Shaping a nanobody against a cyanobacterial DUF6883 protein

The target was a DUF6883 domain-containing protein from Cyanophyceae, and the sequence used may be just one domain of it.

Target sequence: MKLPYGDQADVKQITDKLQTYSLSLTHPNGKHKARLFRAKLGITINNQDFLITKLREVAAHYKNFELTNSDQYGERYVAVFPMTTTVGTAQILSAWIIRPGETYPRLTSVYPIRN

Starting nanobody: QVQLVESGGGLVQPGGSLRLSCAASGSTFSDKFMGWYRQAPGKQRELVAHINSRGNTYYADSVKGRFTISRDNAKNTVYLQMNSLKPEDTAVYYCNELYGPGGGDFDPEDIYVLSWGQGTQVTVSS

Co-folded model of the target and the binder:
Amino acid sequence: MKLPYGDQADVKQITDKLQTYSLSLTHPNGKHKARLFRAKLGITINNQDFLITKLREVAAHYKNFELTNSDQYGERYVAVFPMTTTVGTAQILSAWIIRPGETYPRLTSVYPIRN
Amino acid sequence: QVQLVESGGGLVQPGGSLRLSCAASGSTFSDKFMGWYRQAPGKQRELVAHINSRGNTYYADSVKGRFTISRDNAKNTVYLQMNSLKPEDTAVYYCNELYGPGGGDFDPEDIYVLSWGQGTQVTVSS
């Protein structure tokens, strides 16, 4: 399925999530994801626009989202998509939430996975 | 991939206590978040509590102060101690393997459920 309201994903919300957590090499407990992005794809905060652009494209157009759970915090969706850079290729898990009463998705988690 | 088996549910009077257990197998338990959801009849699933691999915890407001989550990595087991039980705690309780953002951040919006147990019934009735 497509992500509901996926074309309404906010670039600032995505950027803030990447900078504070998923790409932060200085976060004492979040740095594992940042290291994976650097090691597998060469993605860091310094070139994050490539990942931001891909995430917006996926949110708006990707057709293989799955509604994984609904709870008091909202409807939760996941998509796994391939990403290739000059450093390598990885499968990227992206998780999103739509809060009750909102008409746009929020990025909650993103990281490279390994088979 | 992972199997989760809950136990310890049952019938209890208001104000009573129960301890739920969840045994995990087939995964790298020690590096995962573990948690509990519950679902009452006709109600939405509710995230109750979770605990990361380092022992840091989160509780929903509805159970904070009454429930305690803990884990035993040597036994691949997570526990939910439920005290001061109320009729509104009546639900099927599910153990979960979770993925979180890591780093001690426990924002409940940021978790991703990897697996579900089959559930154990808790009934709080006089």
């Amino acid at each position: 399925m497509k992500l509901p309201y996926g074309d309404q994903a906010d670039v600032k919300q995505i950027t803030d999530k990447l900078q504070t957590y998923s790409l932060s090499l200085t976060h004492p407990n979040g740095k594992h994801k940042a290291r994976l992005f650097r090691a597998k794809l060469g993605i860091t905060i310094n070139n994050q626009d490539f990942l931001i652009t891909k995430l917006r494209e996926v949110a708006a157009h990707y057709k293989n989202f799955e509604l994984t759970n609904s709870d008091q915090y909202g409807e939760r969706y996941v998509a796994v998509f391939p990403m290739t850079t000059t450093v390598g290729t990885a499968q990227i898990l992206s998780a999103w939430i739509i809060r009750p009463g909102e008409t746009y998705p929020r990025l909650t988690s993103v990281y490279p996975i390994r088979n | 991939q992972v199997q989760l088996v809950e136990s310890g549910g049952g019938l209890v009077q208001p104000g009573g206590s129960l301890r739920l257990s969840c045994a995990a197998s087939g995964s790298t338990f020690s590096d995962k978040f573990m948690g509990w959801y519950r679902q009452a009849p006709g109600k939405q699933r509710e995230l109750v509590a979770h605990i990361n691999s380092r022992g840091n915890t989160y509780y929903a407001d509805s159970v904070k102060g009454r429930f305690t989550i803990s884990r035993d990595n040597a036994k691949n087991t997570v526990y939910l101690q439920m005290n001061s039980l109320k009729p509104e705690d009546t639900a099927v309780y599910y153990c979960n393997e979770l993925y979180g953002p890591g780093g001690g951040d426990f924002d409940p919006e940021d978790i991703y459920v990897l697996s579900w147990g089959q559930g154990t019934q808790v009934t709080v009735s006089s």

The site spanned helical residues such as Lys17, Tyr21 and Lys33, strands bearing Asn69, Arg76, Val78 and Tyr111, and loop residues including Tyr73 and Arg99. The nanobody met it mainly with its third binding loop, CDR3, and part of its framework. Numbering runs sequentially along each chain and follows no antibody scheme. None of these binders was made or assayed, so every structure and binding effect here is a prediction.

Round 1. Aspartate in place of the binder's Pro101, in CDR3, was expected to help. Proline had simply rested against target Tyr21. Aspartate hydrogen-bonded to Tyr21 and Ser109 and formed a salt bridge with Lys33. An acid plausibly suited this lysine-flanked spot, though removing proline also freed the backbone to bend and donate a hydrogen bond. The change was kept.

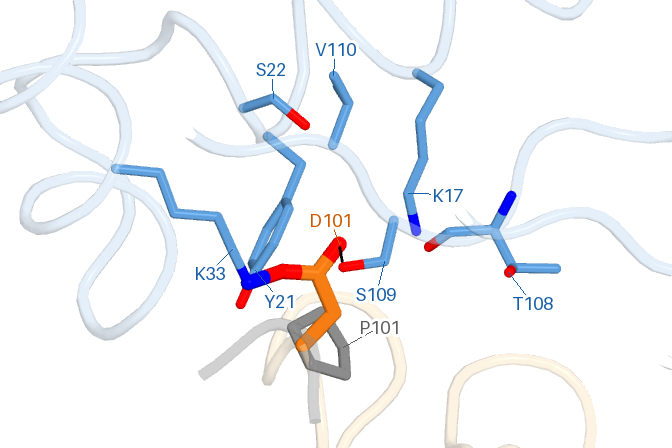
Aspartate in place of Pro101 near target Tyr21, Lys33 and Ser109, with the old side chain gray, the new one orange and target residues blue. The close-ups each come from a single predicted structure, whose polar contacts are dashed; the text follows the consensus of the predictions, so the two can differ.

Round 2. Two CDR3 changes, tyrosine in place of Asp105 and glycine in place of Asp110, were together expected to make little difference. The binder gave up a hydrogen bond to target Asn29 and a salt bridge to Lys17, and the new residues only grazed the target. Neither acid seemed essential, perhaps because exposed polar groups can bond to water instead. The pair was set aside.

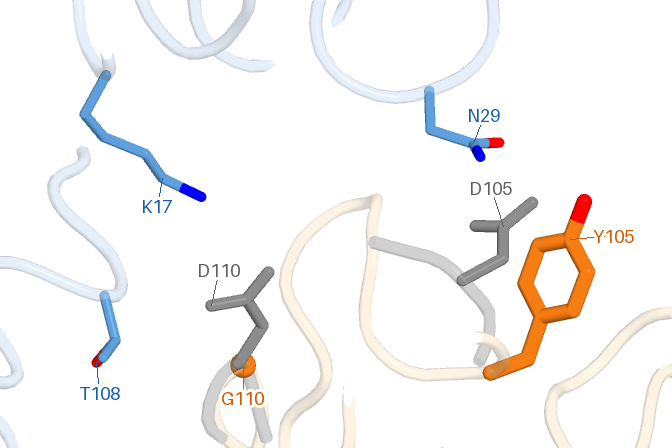
Tyrosine in place of Asp105 and glycine in place of Asp110, with target Lys17, Asn29 and Thr108.

Round 3. With glycine in place of the binder's Asp101, predicted binding stayed about level with the best design so far. The side-chain bonds to target Tyr21, Ser109 and Lys33 disappeared, while the backbone bond to Tyr21 survived. This suggested that the earlier gain owed more to replacing proline than to adding charge. Aspartate stayed.

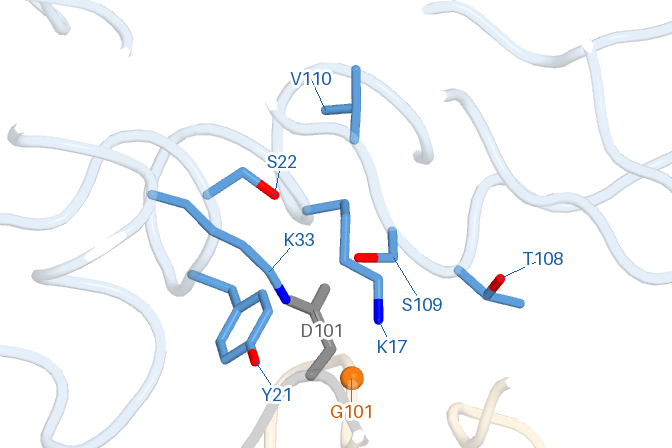
Glycine in place of Asp101, near target Tyr21, Lys33 and Ser109.

Round 4. Glycine in place of Tyr99, in the binder's CDR3, was expected to help. The tyrosine had hydrogen-bonded to target Lys33 and leaned on Tyr111, whereas glycine made no lasting contact. Elsewhere, new backbone bonds joined binder Asp101 to target Ser109 and binder Val113 to target Asn69, though framework Gln44 lost its bond to target Asp71. Removing the bulky ring may have let the loop settle more favorably. Glycine was carried forward.

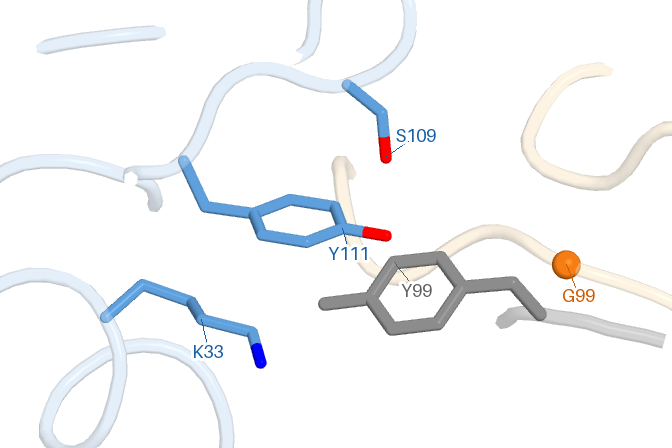
Glycine in place of Tyr99, beside target Lys33, Ser109 and Tyr111.

Round 5. In the binder's CDR2, glutamine in place of Arg54 was expected neither to help nor to hurt. Arginine had hydrogen-bonded to target Asn29, which the shorter, uncharged glutamine only brushed. That bond apparently added little, and arginine remained.

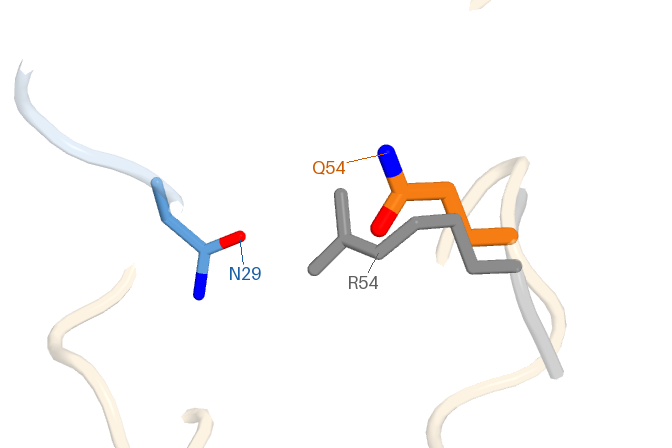
Glutamine in place of Arg54, with target Asn29.

Round 6. Glutamine in place of Gly103 and phenylalanine in place of Tyr112, both in CDR3, were expected to help as a pair. Where glycine had hardly met the target, glutamine hydrogen-bonded to Lys17, lay against Tyr21 and bonded to it through the backbone. Phenylalanine kept tyrosine's seat on target Val78, Leu93 and Ala95, a greasy patch well suited to a plain ring. Binder Asp110 also gained a backbone bond to target Ser109. Either change could have driven the gain, and both entered the best design so far.

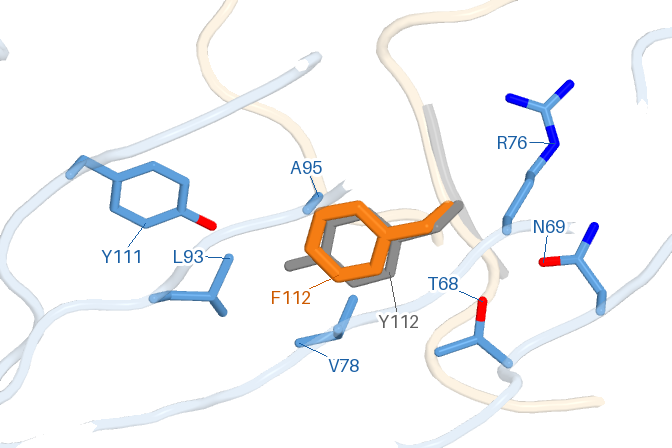
Phenylalanine in place of Tyr112, against target Val78, Leu93 and Ala95.

Round 7. Proline in place of Leu98 and histidine in place of Asp110, both in CDR3, were expected to hurt badly. Position 98 had no steady hold on the target with either residue. Histidine still touched target Thr108 but lacked the backbone bond to Ser109, and neighboring binder Glu109 lost its backbone bond to target Arg76. This round alone could not separate the two changes, and both were dropped.

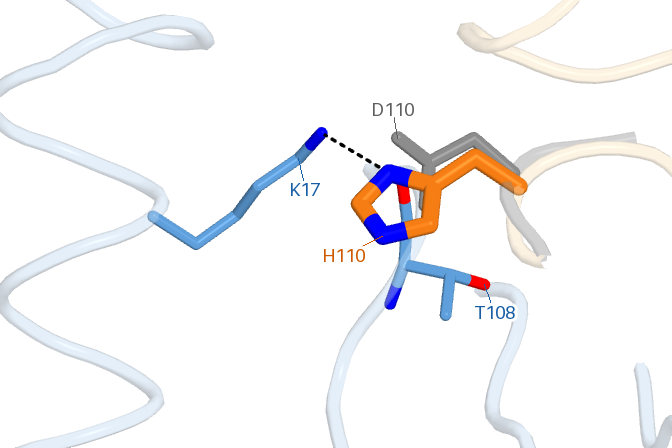
Histidine in place of Asp110, near target Lys17 and Thr108.

Round 8. Putting leucine in place of the binder's Glu109, in CDR3, was expected to hurt. Glutamate had lain against target Tyr73, Ile97 and Arg99, forming a salt bridge with the arginine. Leucine retained the Tyr73 contact and a backbone bond to Arg76 but lost Ile97 and Arg99. The spot seemed to favor a side chain offering both a carbon stem for packing and a negative tip, so glutamate stayed.

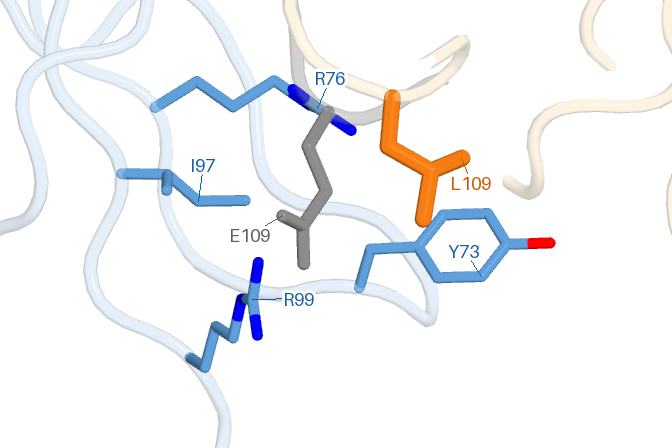
Leucine in place of Glu109, among target Tyr73, Arg76, Ile97 and Arg99.

Round 9. On its own, histidine in place of the binder's Asp110 left predicted binding essentially unchanged. It again touched target Thr108 without the backbone bond to Ser109, and binder Asp101 lost its bond to that serine too. These losses seemed tolerable, which pointed to Pro98 as the likelier trouble in round 7. Histidine was not adopted.

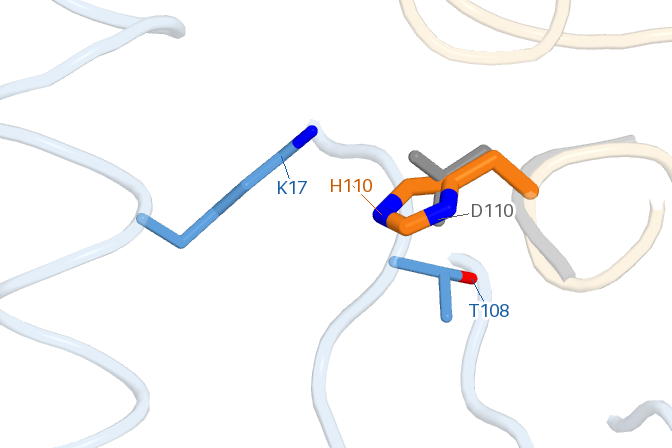
Histidine in place of Asp110 as a lone change, with target Lys17 and Thr108.

Round 10. Asparagine in place of Pro108, in the binder's CDR3, was expected to hurt severely. Proline had nestled against target Tyr73 while its backbone bonded to Arg76. The variant could not be placed reliably on the target, so its contacts were unknown. Proline's rigid ring may have held this stretch in shape, and it was retained.

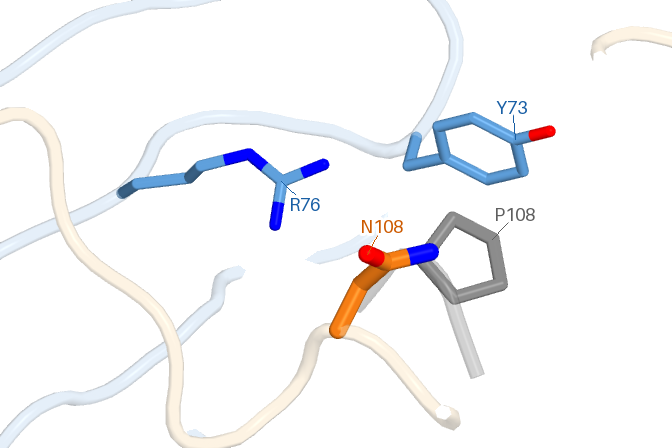
Asparagine in place of Pro108 near target Tyr73 and Arg76, with the variant laid onto the earlier design's pose.

Round 11. Tyrosine in place of Val113, late in the binder's CDR3, was expected to hurt a great deal. Valine had packed against target Asn69 and bonded to it through the backbone. With tyrosine, no trustworthy binding arrangement emerged. A large ring may not have fitted where compact valine did, though that remained a guess. Valine stayed.

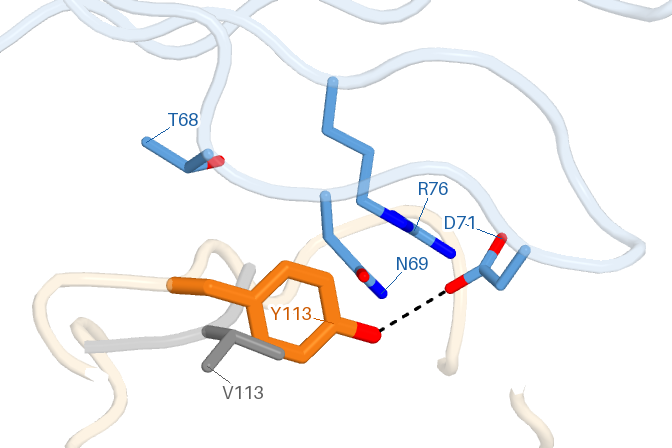
Tyrosine in place of Val113, near target Thr68, Asn69, Asp71 and Arg76.

Round 12. Glutamine in place of the binder's Pro108 was expected to hurt. It preserved both the contact with target Tyr73 and the backbone bond to Arg76, but farther along the loop, binder Gln103 lost its bonds to target Lys17 and Tyr21. Both replacements thus fitted the idea that proline organized the loop, although the contacts did not explain why asparagine fared worse. Glutamine was discarded.

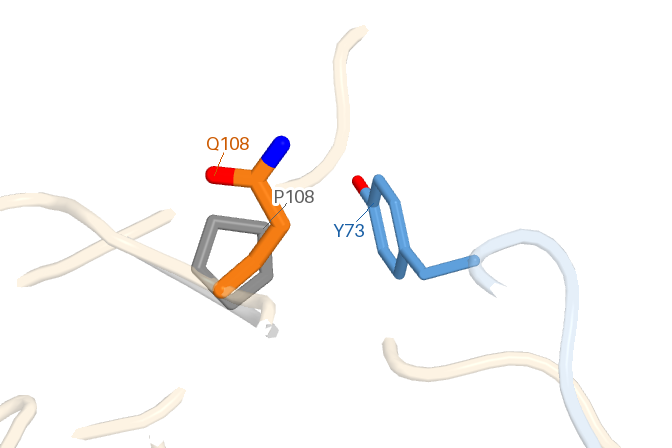
Glutamine in place of Pro108, beside target Tyr73.

Round 13. Aspartate in place of Arg54 in CDR2, combined with histidine in place of Asp110 in CDR3, was expected to have no appreciable effect. Position 54 let go of target Asn29, and histidine touched Thr108 without bonding to Ser109. Even a charge reversal at 54 was tolerated in this pairing, suggesting that both positions were forgiving. The best design so far stood.

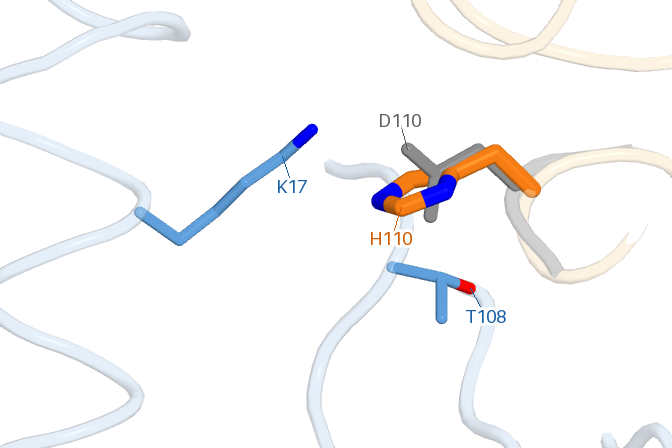
Histidine in place of Asp110 in the paired variant, with target Lys17 and Thr108.

Round 14. The change to tryptophan in place of the binder's Gln103 was expected to hurt. The large ring lay against target Asn29 and His32, abandoning glutamine's bonds to Lys17 and Tyr21. Binder Asp101 also lost the salt bridge it had by then formed with target Lys17. The new packing apparently did not repay the lost polar bonds, and glutamine was kept.

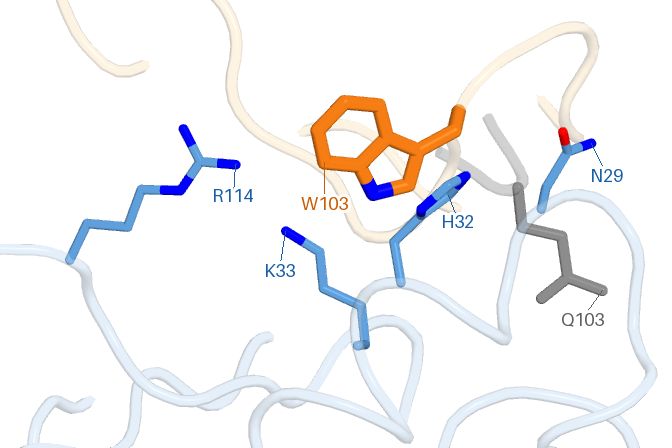
Tryptophan in place of Gln103 near target Asn29, His32 and Lys33, with the old binder laid onto the new pose.

Round 15. Proline in place of the binder's Leu98, this time alone, was expected to hurt heavily. Neither residue made steady contact with the target, yet binder Asp101 slipped off target Lys33 and Tyr111, and binder Gln103 lost its bond to Lys17. Proline probably distorted the base of CDR3, and this change was enough to account for the drop in round 7. Leucine remained.

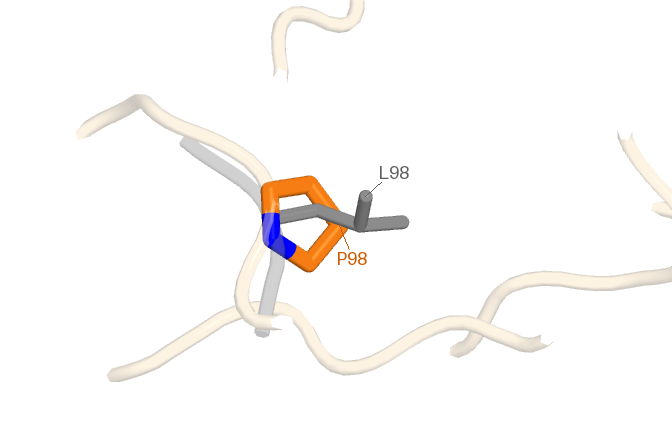
Proline in place of Leu98, with no target residue close enough to be drawn.

Round 16. Glutamate in place of the binder's Asp101 was expected to hurt, despite having the same charge. It held the backbone bonds to target Tyr21 and Ser109 and gained a bond to the backbone of Val110, but lost the Lys17 salt bridge and the Tyr111 contact. Binder Gln103 also shed its bonds to target Lys17 and Tyr21. Since glycine had been tolerated in an earlier design, extra length seemed the likelier problem. Aspartate was retained.

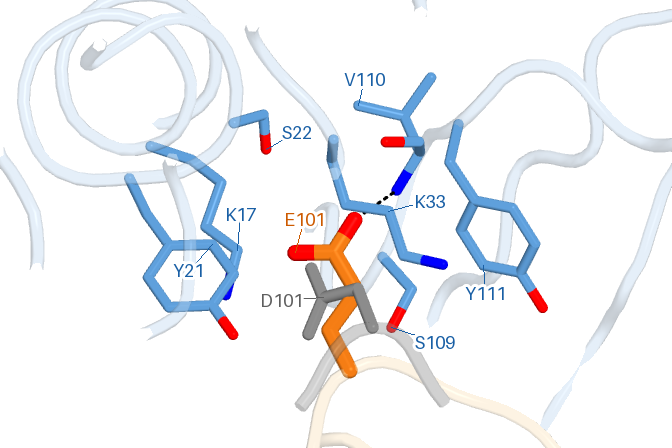
Glutamate in place of Asp101, among target Lys17, Tyr21, Ser109, Val110 and Tyr111.

Round 17. Glutamate in place of Asp110, together with tyrosine in place of Phe112, both in CDR3, was expected to hurt. Glutamate gained a salt bridge with target Lys17 but lost the backbone bond to Ser109. Tyrosine stayed on the greasy patch and added a hydrogen bond to target Tyr111. Meanwhile binder Gln103 lost its bonds to Lys17 and Tyr21, perhaps through competition for the lysine. Neither change could be blamed alone, and neither was kept.

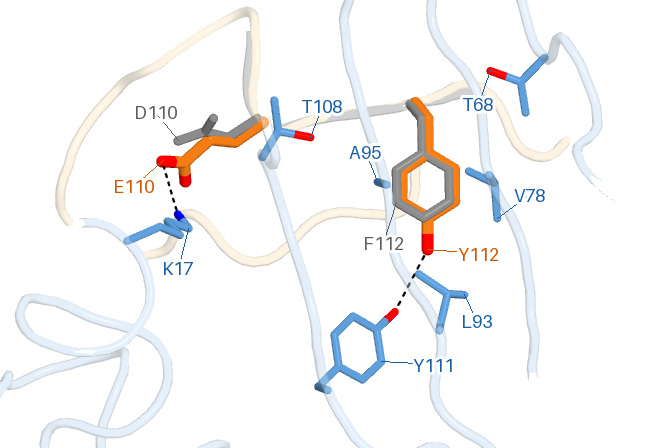
Glutamate in place of Asp110 and tyrosine in place of Phe112, near target Lys17, Val78, Leu93 and Tyr111.

The best design overall came from round 6 and carried Gly99, Asp101, Gln103 and Phe112. It was predicted to bind far better than the starting nanobody, with a confidently modelled interface.

Final nanobody: QVQLVESGGGLVQPGGSLRLSCAASGSTFSDKFMGWYRQAPGKQRELVAHINSRGNTYYADSVKGRFTISRDNAKNTVYLQMNSLKPEDTAVYYCNELGGDGQGDFDPEDIFVLSWGQGTQVTVSS

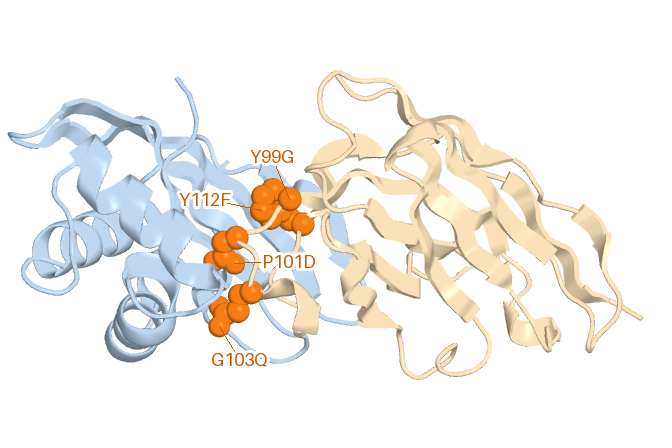
The whole final complex, with the target pale blue, the binder pale orange and the side chains that differ from the start as orange spheres.

For this target, the predictions favored a carefully shaped CDR3. Facing target Lys17 and Tyr21, they preferred a small, non-proline residue at binder position 101, with glycine at 99 and, as part of a paired change, glutamine at 103. Along the strands and nearby loops, they favored binder Pro108 against target Tyr73, an acid at 109 for target Arg99, and compact Val113 beside target Asn69. An aromatic ring at 112 covered target Val78, Leu93 and Ala95, while binder Ile111 bonded to target Arg76 through its backbone. Binder Tyr37, Gln44, Leu47 and Tyr58 supported the interface around target Asn69 to Tyr73, but were never varied.

Binder positions 54, 105 and 110 looked more permissive. The predictions argued against proline at 98, replacing Pro108, leucine at 109, a longer acid at 101, and bulky rings at 99, 103 or 113. Throughout, a new contact was worth having only if the rest of the loop still sat well on the target.